The target is an ATPase from Rhodobacterales, possibly a single domain of it.

Target sequence: MDNVVFIGSPRDAEAFRSAGIPSYAPPLGLLAERVLAERRRCNVLAMTESTFAALPAQLARELREGGWAQVTILPDLDGEIDQGRIREILQMSLTQTASGQV

Starting minibinder: SLYEEMKRLVEDFKKSREKLKEGESVTKTMRFTRNGKSYTLTLTAKREDGFYTLNVVVESDDDDDDDDDDFVRKLKNLAMQLILKMKFGNQ

A model of the two together, with the target as the first chain:
């Protein structure tokens, strides 16, 4: 059973929570504690790019090393849409394995 | 409907995402029209450093911008909610 948890801004958390996804918007001083607690309780831990960037470097490194929860990084939803940034991210991620083309 | 087509796209995308190995990525695309204007919705996921990084891009084919920013934002939000909410496998 997939246990998805989202951690992000209050506005993004409210939107995901209304869609039935357990979501939290901890204050910055409690962000790391919330992430550690939820990592132990979910299969998928989702957070926005800005939320991930706000983590202490040691925690971000631990999340990169992997574990039981899959971390999924989402683009920020409250911010202005930056088409140039999106294209840059797509080019960095473009490694062909199985394409949706054909 | 657009919503049902998006659900099918997201289901297919999630199945492909679950097969990704470190360093691999997957892209799924659909085209649709709304109010006579053509759009392309692109979902991308990459497995890197133990993470999935998702990206959702909505582009209009003709760059006319009436209600596009609000519609595009809502569509991206809906796609992300579906990606997080829908259970993989659909048993």
């Amino acid at each position: 059973m997939d246990n998805v948890v989202f951690i992000g801004s209050p506005r993004d958390a409210e939107a995901f929570r209304s869609a039935g996804i357990p979501s939290y918007a901890p204050p910055l001083g409690l962000l790391a504690e919330r992430v550690l607690a939820e990592r132990r309780r979910c299969n998928v831990l989702a957070m926005t790019e800005s939320t991930f960037a706000a983590l202490p470097a040691q925690l971000a490194r631990e999340l990169r090393e992997g574990g039981w929860a899959q971390v999924t990084i989402l683009p920020d939803l409250d911010g202005e849409i930056d088409q140039g940034r999106i294209r840059e991210i797509l080019q960095m991620s473009l490694t062909q394995t199985a394409s949706g083309q054909v | 409907s657009l919503y049902e087509e998006m659900k099918r796209l997201v289901e297919d995308f999630k199945k492909s995402r679950e097969k990704l190995k470190e360093g691999e990525s997957v892209t799924k695309t659909m085209r649709f029209t709304r109010n006579g204007k053509s759009y392309t919705l692109t979902l991308t996921a990459k497995r890197e450093d133990g993470f999935y990084t998702l990206n959702v891009v909505v582009e209009s084919d003709d760059d006319d911008d009436d209600d596009d920013d609000d519609f595009v934002r809502k569509l991206k939000n809906l796609a992300m909610q579906l990606i997080l909410k829908m259970k993989f496998g659909n048993q």

All structures and outcomes here come from computation, and none from experiment.

## Step 1: Gly50 and Val72

The binder's loop residue Gly50 grazes the target's Arg64 and Gln70, while Val72 in helix 2 has no steady contact. What follows from mutating glycine 50 to leucine and valine 72 to tyrosine?

Prediction: The design ranks worse, with no reliable placement on the target. Either larger side chain may be hard to accommodate. The starting design remains the baseline.

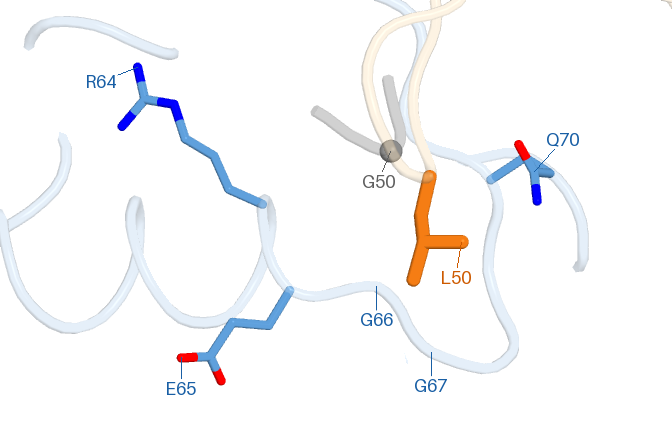
Glycine 50 to leucine, overlaid on the earlier pose near target Arg64 and Gln70, with the old residue gray, the new orange and the target's blue. In every panel, a dashed line is a polar contact in that particular model; some don't hold up in repeat predictions, and the text doesn't count them.

## Step 2: Tyr52 and Glu59

In binder strand 3, Tyr52 rests against target Gln70 and forms backbone hydrogen bonds with Val71 and Ile73. How do tyrosine 52 to tryptophan and, away from the interface, glutamate 59 to lysine fare?

Prediction: Computed binding goes down, and the pose becomes uncertain. Tryptophan might disturb the strand pairing, though the charge reversal could also matter.

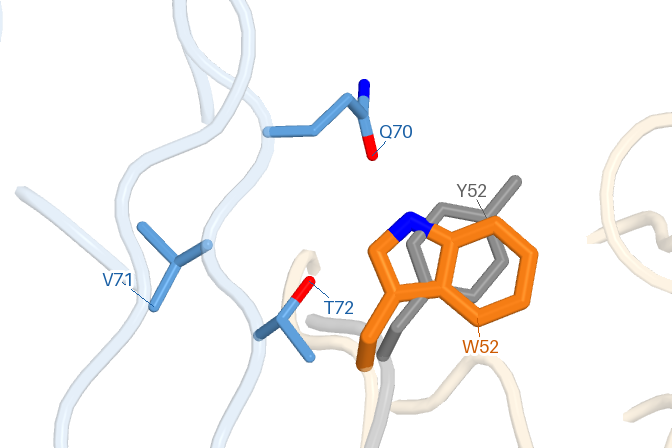
Tyrosine 52 to tryptophan, overlaid beside target Gln70, Val71 and Thr72.

## Step 3: Lys76

Lys76, in binder helix 2, makes no lasting target contact. Does mutating lysine 76 to aspartate matter?

Prediction: This single mutation ranks worse and leaves no dependable pose. Contacts do not explain it, but aspartate is a poor helix former and may unsettle helix 2.

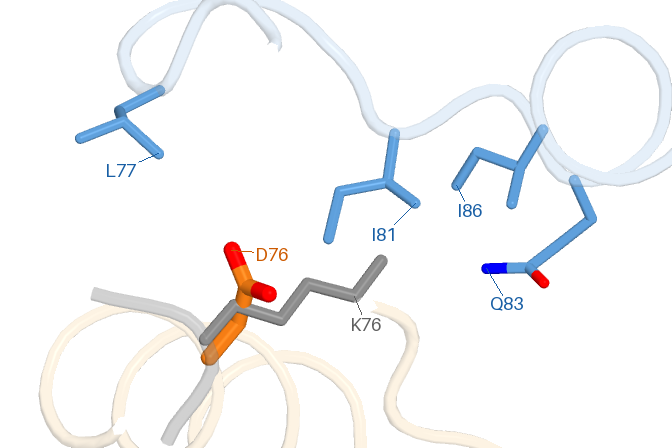
Lysine 76 to aspartate, overlaid near target Leu77 and Ile81.

## Step 4: Leu54 and Arg73

Leu54 in binder strand 3 lies against target Thr72 and Leu74 and pairs with Ile73's backbone. Arg73 in helix 2 brushes target Leu77 and Ile81. What about leucine 54 to glutamate with arginine 73 to lysine?

Prediction: The pair is expected to reduce affinity, and no convincing complex emerges. A charge on a largely nonpolar patch is the likelier cause, although neither mutation is tested alone.

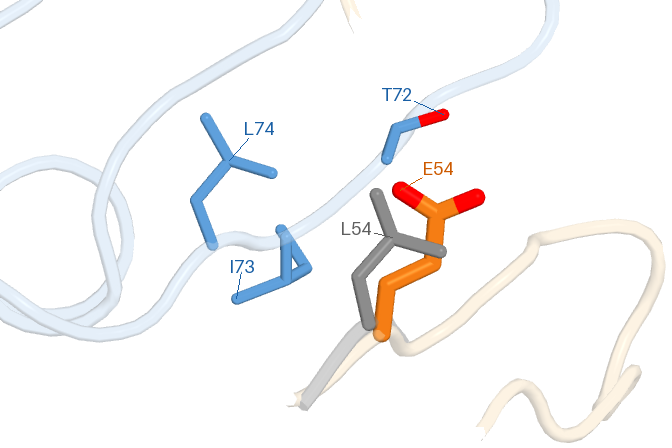
Leucine 54 to glutamate, overlaid beside target Thr72, Ile73 and Leu74.

## Step 5: Ser25 and Asp49

The binder's loop residue Asp49 touches target Arg64, while Ser25 in strand 1 has no steady partner. What do serine 25 to glutamine and aspartate 49 to glutamine do?

Prediction: The ranking is about the same, so the baseline stays. The pose shifts and Gln49 hydrogen-bonds to target Arg64, perhaps merely replacing aspartate's charge attraction.

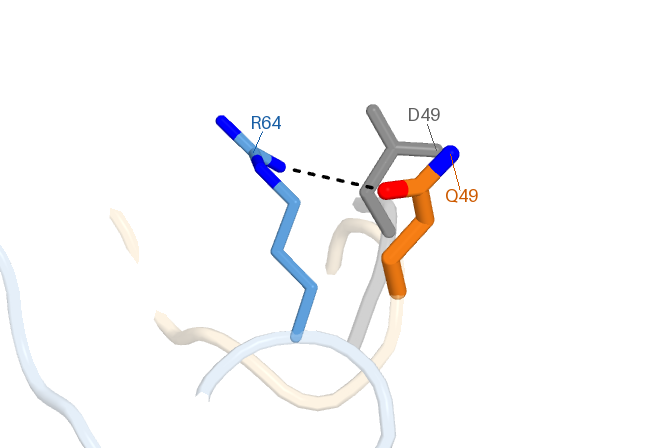
Aspartate 49 to glutamine beside target Arg64.

## Step 6: Phe51 and Glu59

Phe51 in binder strand 3 nestles among target Phe52, Leu63, Arg64 and Val71. What happens with phenylalanine 51 to leucine plus, off the interface, glutamate 59 to phenylalanine?

Prediction: Computed binding holds roughly level, and neither mutation is kept. In a shifted pose, Leu51 trades target Leu63 for Ile73, while binder Phe59 finds no partner. This hydrophobic patch apparently does not require a ring.

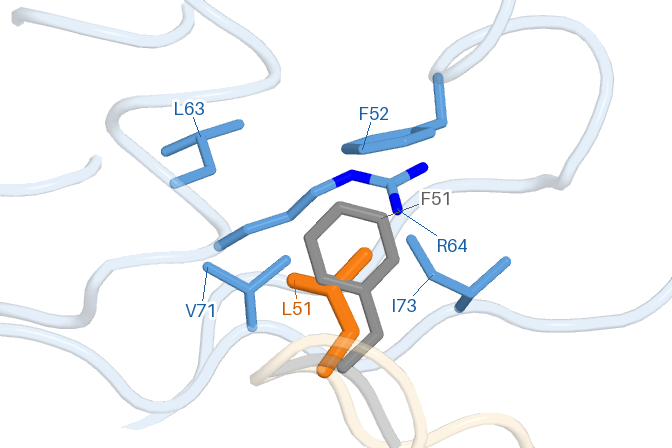
Phenylalanine 51 to leucine among target Phe52, Leu63, Val71 and Ile73.

## Step 7: Phe51 and Met86

Binder Phe51 occupies that same patch, and the loop residue Met86 has no stable contact. How do phenylalanine 51 to isoleucine and methionine 86 to glutamate compare with the baseline?

Prediction: This design ranks better and becomes the baseline. The pose shifts, with Ile51 meeting target Phe52, Arg64, Val71 and Ile73, and binder Glu86 still unengaged. Leucine had the same partners, so isoleucine's preference for strands may be the difference, or Glu86 may help indirectly.

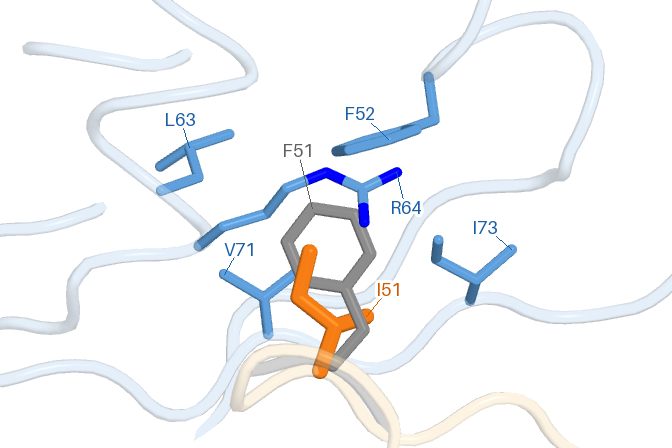
Phenylalanine 51 to isoleucine among target Phe52, Arg64, Val71 and Ile73.

## Step 8: Met80 and Lys87

Met80 in binder helix 2 leans on target Pro75, while the loop residue Lys87 lacks a steady contact. What comes of methionine 80 to serine and lysine 87 to phenylalanine?

Prediction: Computed binding falls, and the binder cannot be placed reliably. Serine may be too small and polar to replace methionine, though Phe87 could share the blame.

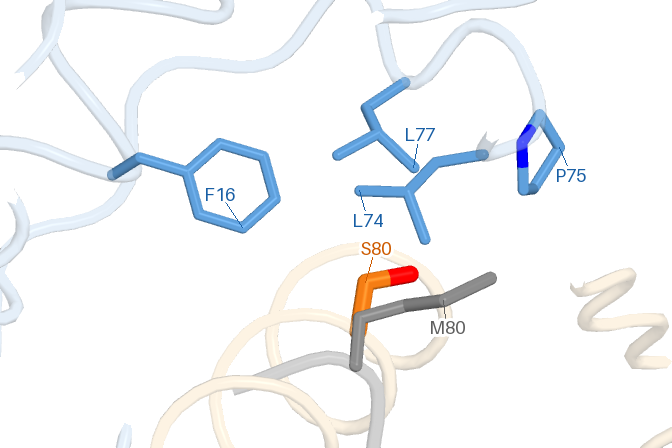
Methionine 80 to serine near target Phe16, Pro75 and Leu77.

## Step 9: Asn55 and Leu78

Asn55 in binder strand 3 skims target Pro75, and Leu78 in helix 2 meets target Leu90. What is the effect of asparagine 55 to leucine and leucine 78 to tyrosine?

Prediction: The variant ranks worse, without a trustworthy pose. One possibility is that tyrosine's bulky, polar-tipped ring fits poorly against the target helix.

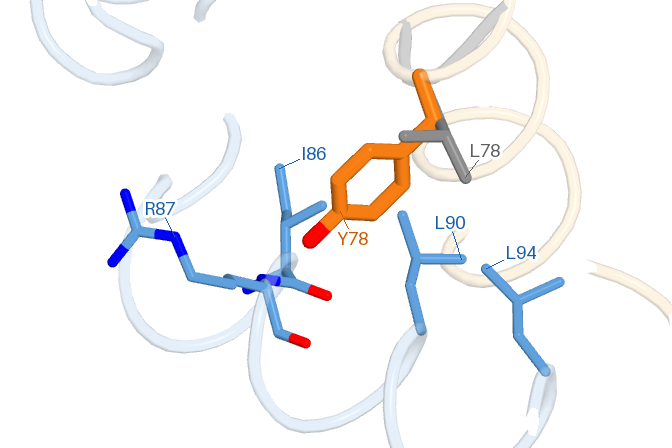
Leucine 78 to tyrosine, overlaid near target Ile86 and Leu90.

## Step 10: Leu2 and Leu75

From the binder's two helices, Leu2 and Leu75 lightly touch target Leu94 and Leu90, respectively. How does the design respond to leucine 2 to lysine and leucine 75 to isoleucine?

Prediction: Reduced affinity is expected, and the placement is uncertain. Such faint contacts explain little; either leucine might instead support the binder's fold.

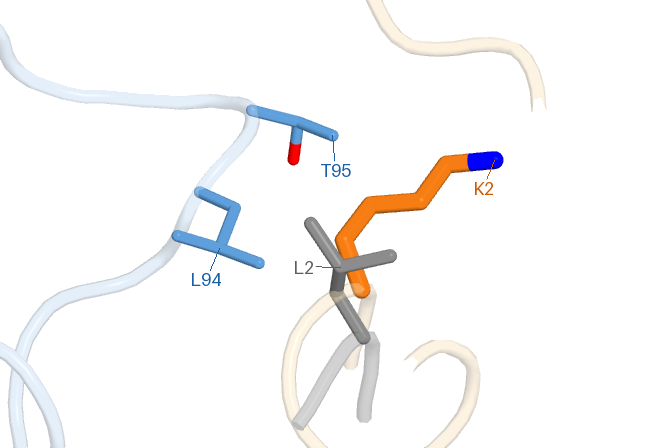
Leucine 2 to lysine near target Leu94 and Thr95.

## Step 11: Phe32 and Met80

Phe32 in binder strand 1 has no persistent contact, while Met80 touches target Pro75. Where do phenylalanine 32 to histidine and methionine 80 to leucine lead?

Prediction: Computed binding goes down. Leu80 reaches target Phe16, Pro75 and Leu77, and binder His32 stays unengaged, so contacts do not explain the drop. Methionine's flexibility may matter, or histidine may weaken the fold.

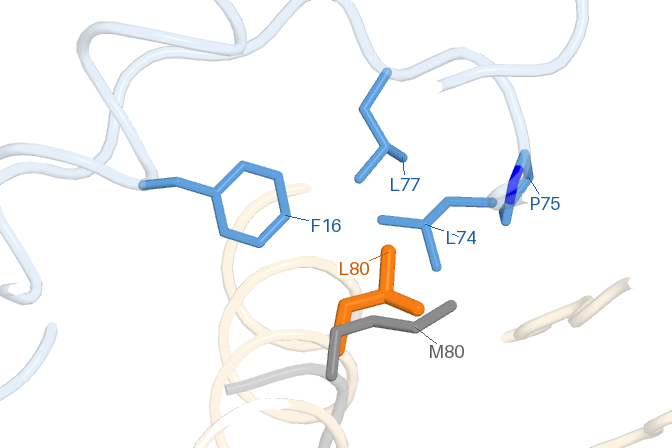
Methionine 80 to leucine beside target Phe16, Pro75 and Leu77.

## Step 12: Asn77 and Lys87

Neither Asn77 in binder helix 2 nor the loop's Lys87 steadily touches the target. What results from asparagine 77 to alanine and lysine 87 to phenylalanine?

Prediction: Together they rank worse. Binder Ala77, Phe88 and Gln91 gain contacts with target Ile81, Val4 and Asn3, respectively. However, binder Lys85 loses its hydrogen bond to target Ala19's backbone and its contact with Ile21, which may outweigh those gains.

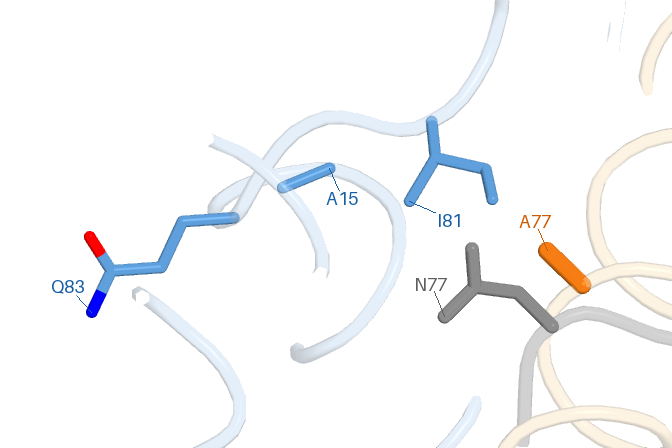
Asparagine 77 to alanine near target Ala15, Ile81 and Gln83.

## Step 13: Lys74

Lys74 in binder helix 2 lies against target Ile86 and Ile89, close to the positively charged Arg85. What does lysine 74 to alanine do?

Prediction: The design ranks far better and becomes the baseline. Ala74 sits against target Arg85 and Ile86, probably relieving charge repulsion and letting the helices settle together. As the pose shifts, binder Leu2 gains contact with target Ile89 and a backbone hydrogen bond with Met92, and binder Glu5 reaches target Leu94. Binder Leu78 and Lys85 release target Leu90 and Ile21, respectively.

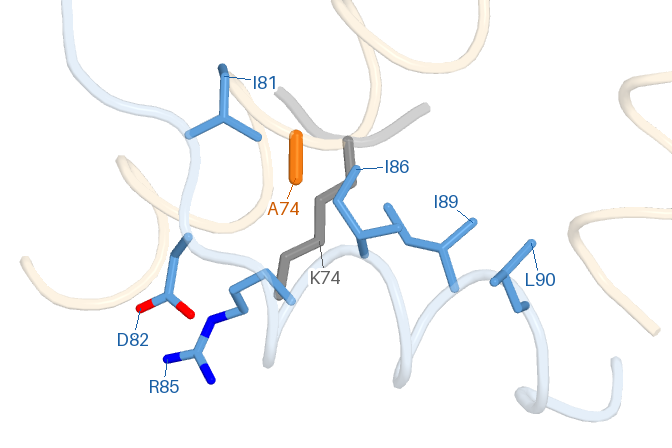
Lysine 74 to alanine beside target Arg85, Ile86 and Ile89.

## Step 14: Gly50 and Leu54

The binder's loop residue Gly50 just reaches target Arg64, while Leu54 lies along target Thr72, Ile73 and Leu74. What about glycine 50 to asparagine with leucine 54 to isoleucine?

Prediction: The pair is expected to enhance affinity, and both join the baseline. Asn50 hydrogen-bonds to the backbones of target Leu63 and Ala69, pairs its own backbone with Arg64 and Val71, and touches Gly66. Binder Ile54 keeps leucine's contacts. Elsewhere, binder Lys76 meets target Leu77, and binder Asp49 loses a salt bridge to target Arg64. The new hydrogen bonds plausibly drive the gain, though isoleucine may contribute.

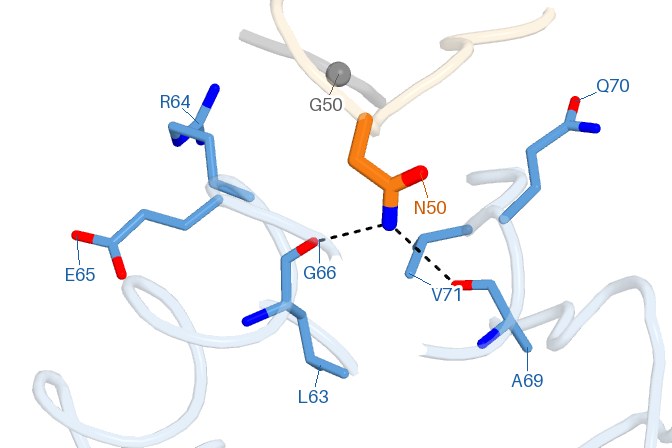
Glycine 50 to asparagine among target Leu63, Arg64, Ala69 and Val71.

## Step 15: Thr53

Thr53 in binder strand 3 makes only glancing contact with target Ile73. How does threonine 53 to tyrosine fare?

Prediction: Expected affinity is essentially unchanged, and the baseline keeps threonine. Tyr53 rests more fully on target Ile73, but that contact seems to add little.

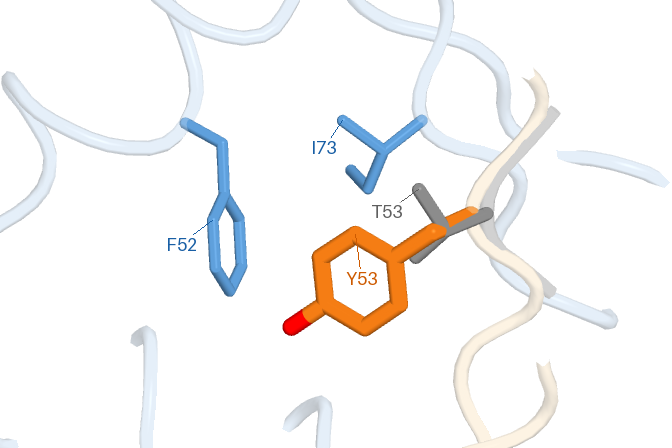
Threonine 53 to tyrosine near target Phe52 and Ile73.

## Step 16: Tyr52 and Ala74

Binder Tyr52 touches target Gln70 and pairs with the target strand, while binder Ala74 adjoins target Arg85 and Ile86. What follows from tyrosine 52 to lysine and alanine 74 to aspartate?

Prediction: Computed binding goes down, so the baseline stands. Lys52 preserves tyrosine's contacts, and Asp74 forms a salt bridge with target Arg85 and a hydrogen bond to Asp82's backbone. However, contact with target Ile86 disappears here, and binder Leu2 leaves target Ile89. Binder Arg34 escapes target Arg85's like charge but loses its salt bridge with Glu88. Position 74 may suit a small, uncharged residue best, although Lys52 could also be responsible.

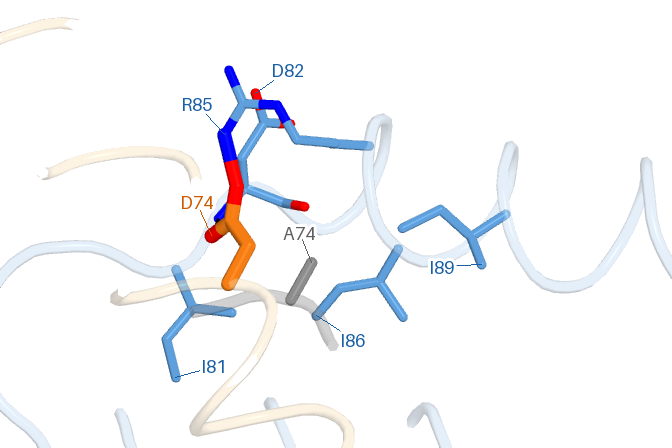
Alanine 74 to aspartate beside target Asp82, Arg85 and Ile86.

## What the predictions favor

The best design, from step 14, ranks far better than the start. It carries glycine 50 to asparagine, phenylalanine 51 to isoleucine, leucine 54 to isoleucine, lysine 74 to alanine and methionine 86 to glutamate.

Final sequence: SLYEEMKRLVEDFKKSREKLKEGESVTKTMRFTRNGKSYTLTLTAKREDNIYTINVVVESDDDDDDDDDDFVRALKNLAMQLILKEKFGNQ

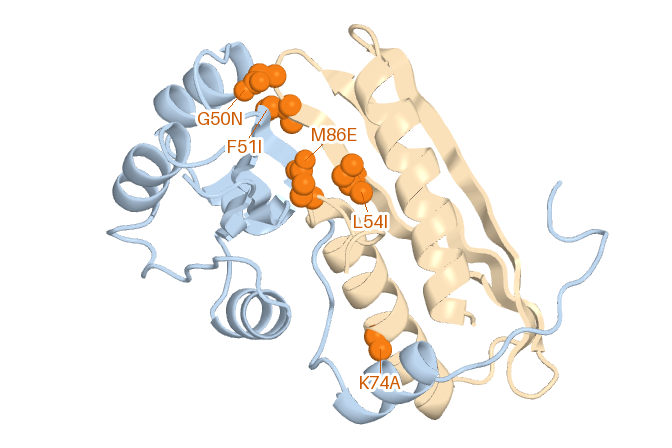
The final complex, with the target pale blue, the binder pale orange and the mutated side chains as orange spheres.

The predictions favor a binder strand that pairs with target Val71 and Ile73 through the backbone at positions 52 and 54. Branched hydrophobic side chains suit binder positions 51 and 54, and asparagine at 50 extends the hydrogen bonding.

On helix 2, the clearest preference is for small, neutral Ala74 opposite target Arg85. Nonpolar binder residues carry much of the remaining interface: Leu2, Phe71, Leu75 and Leu78 gather around target Ile89, while binder Met80 and Leu84 cover target Phe16 and Leu74. At the edge, binder Lys85 and Glu86 hydrogen-bond to target Ala19 and Asn3 in the final model.

The predictions argue against lysine at binder position 74 and aspartate at 76. More tentatively, since these mutations come in pairs, they disfavor charge at 2 or 54, aspartate at 74, leucine at 50, larger rings at 52 or 78, and serine or leucine in place of Met80.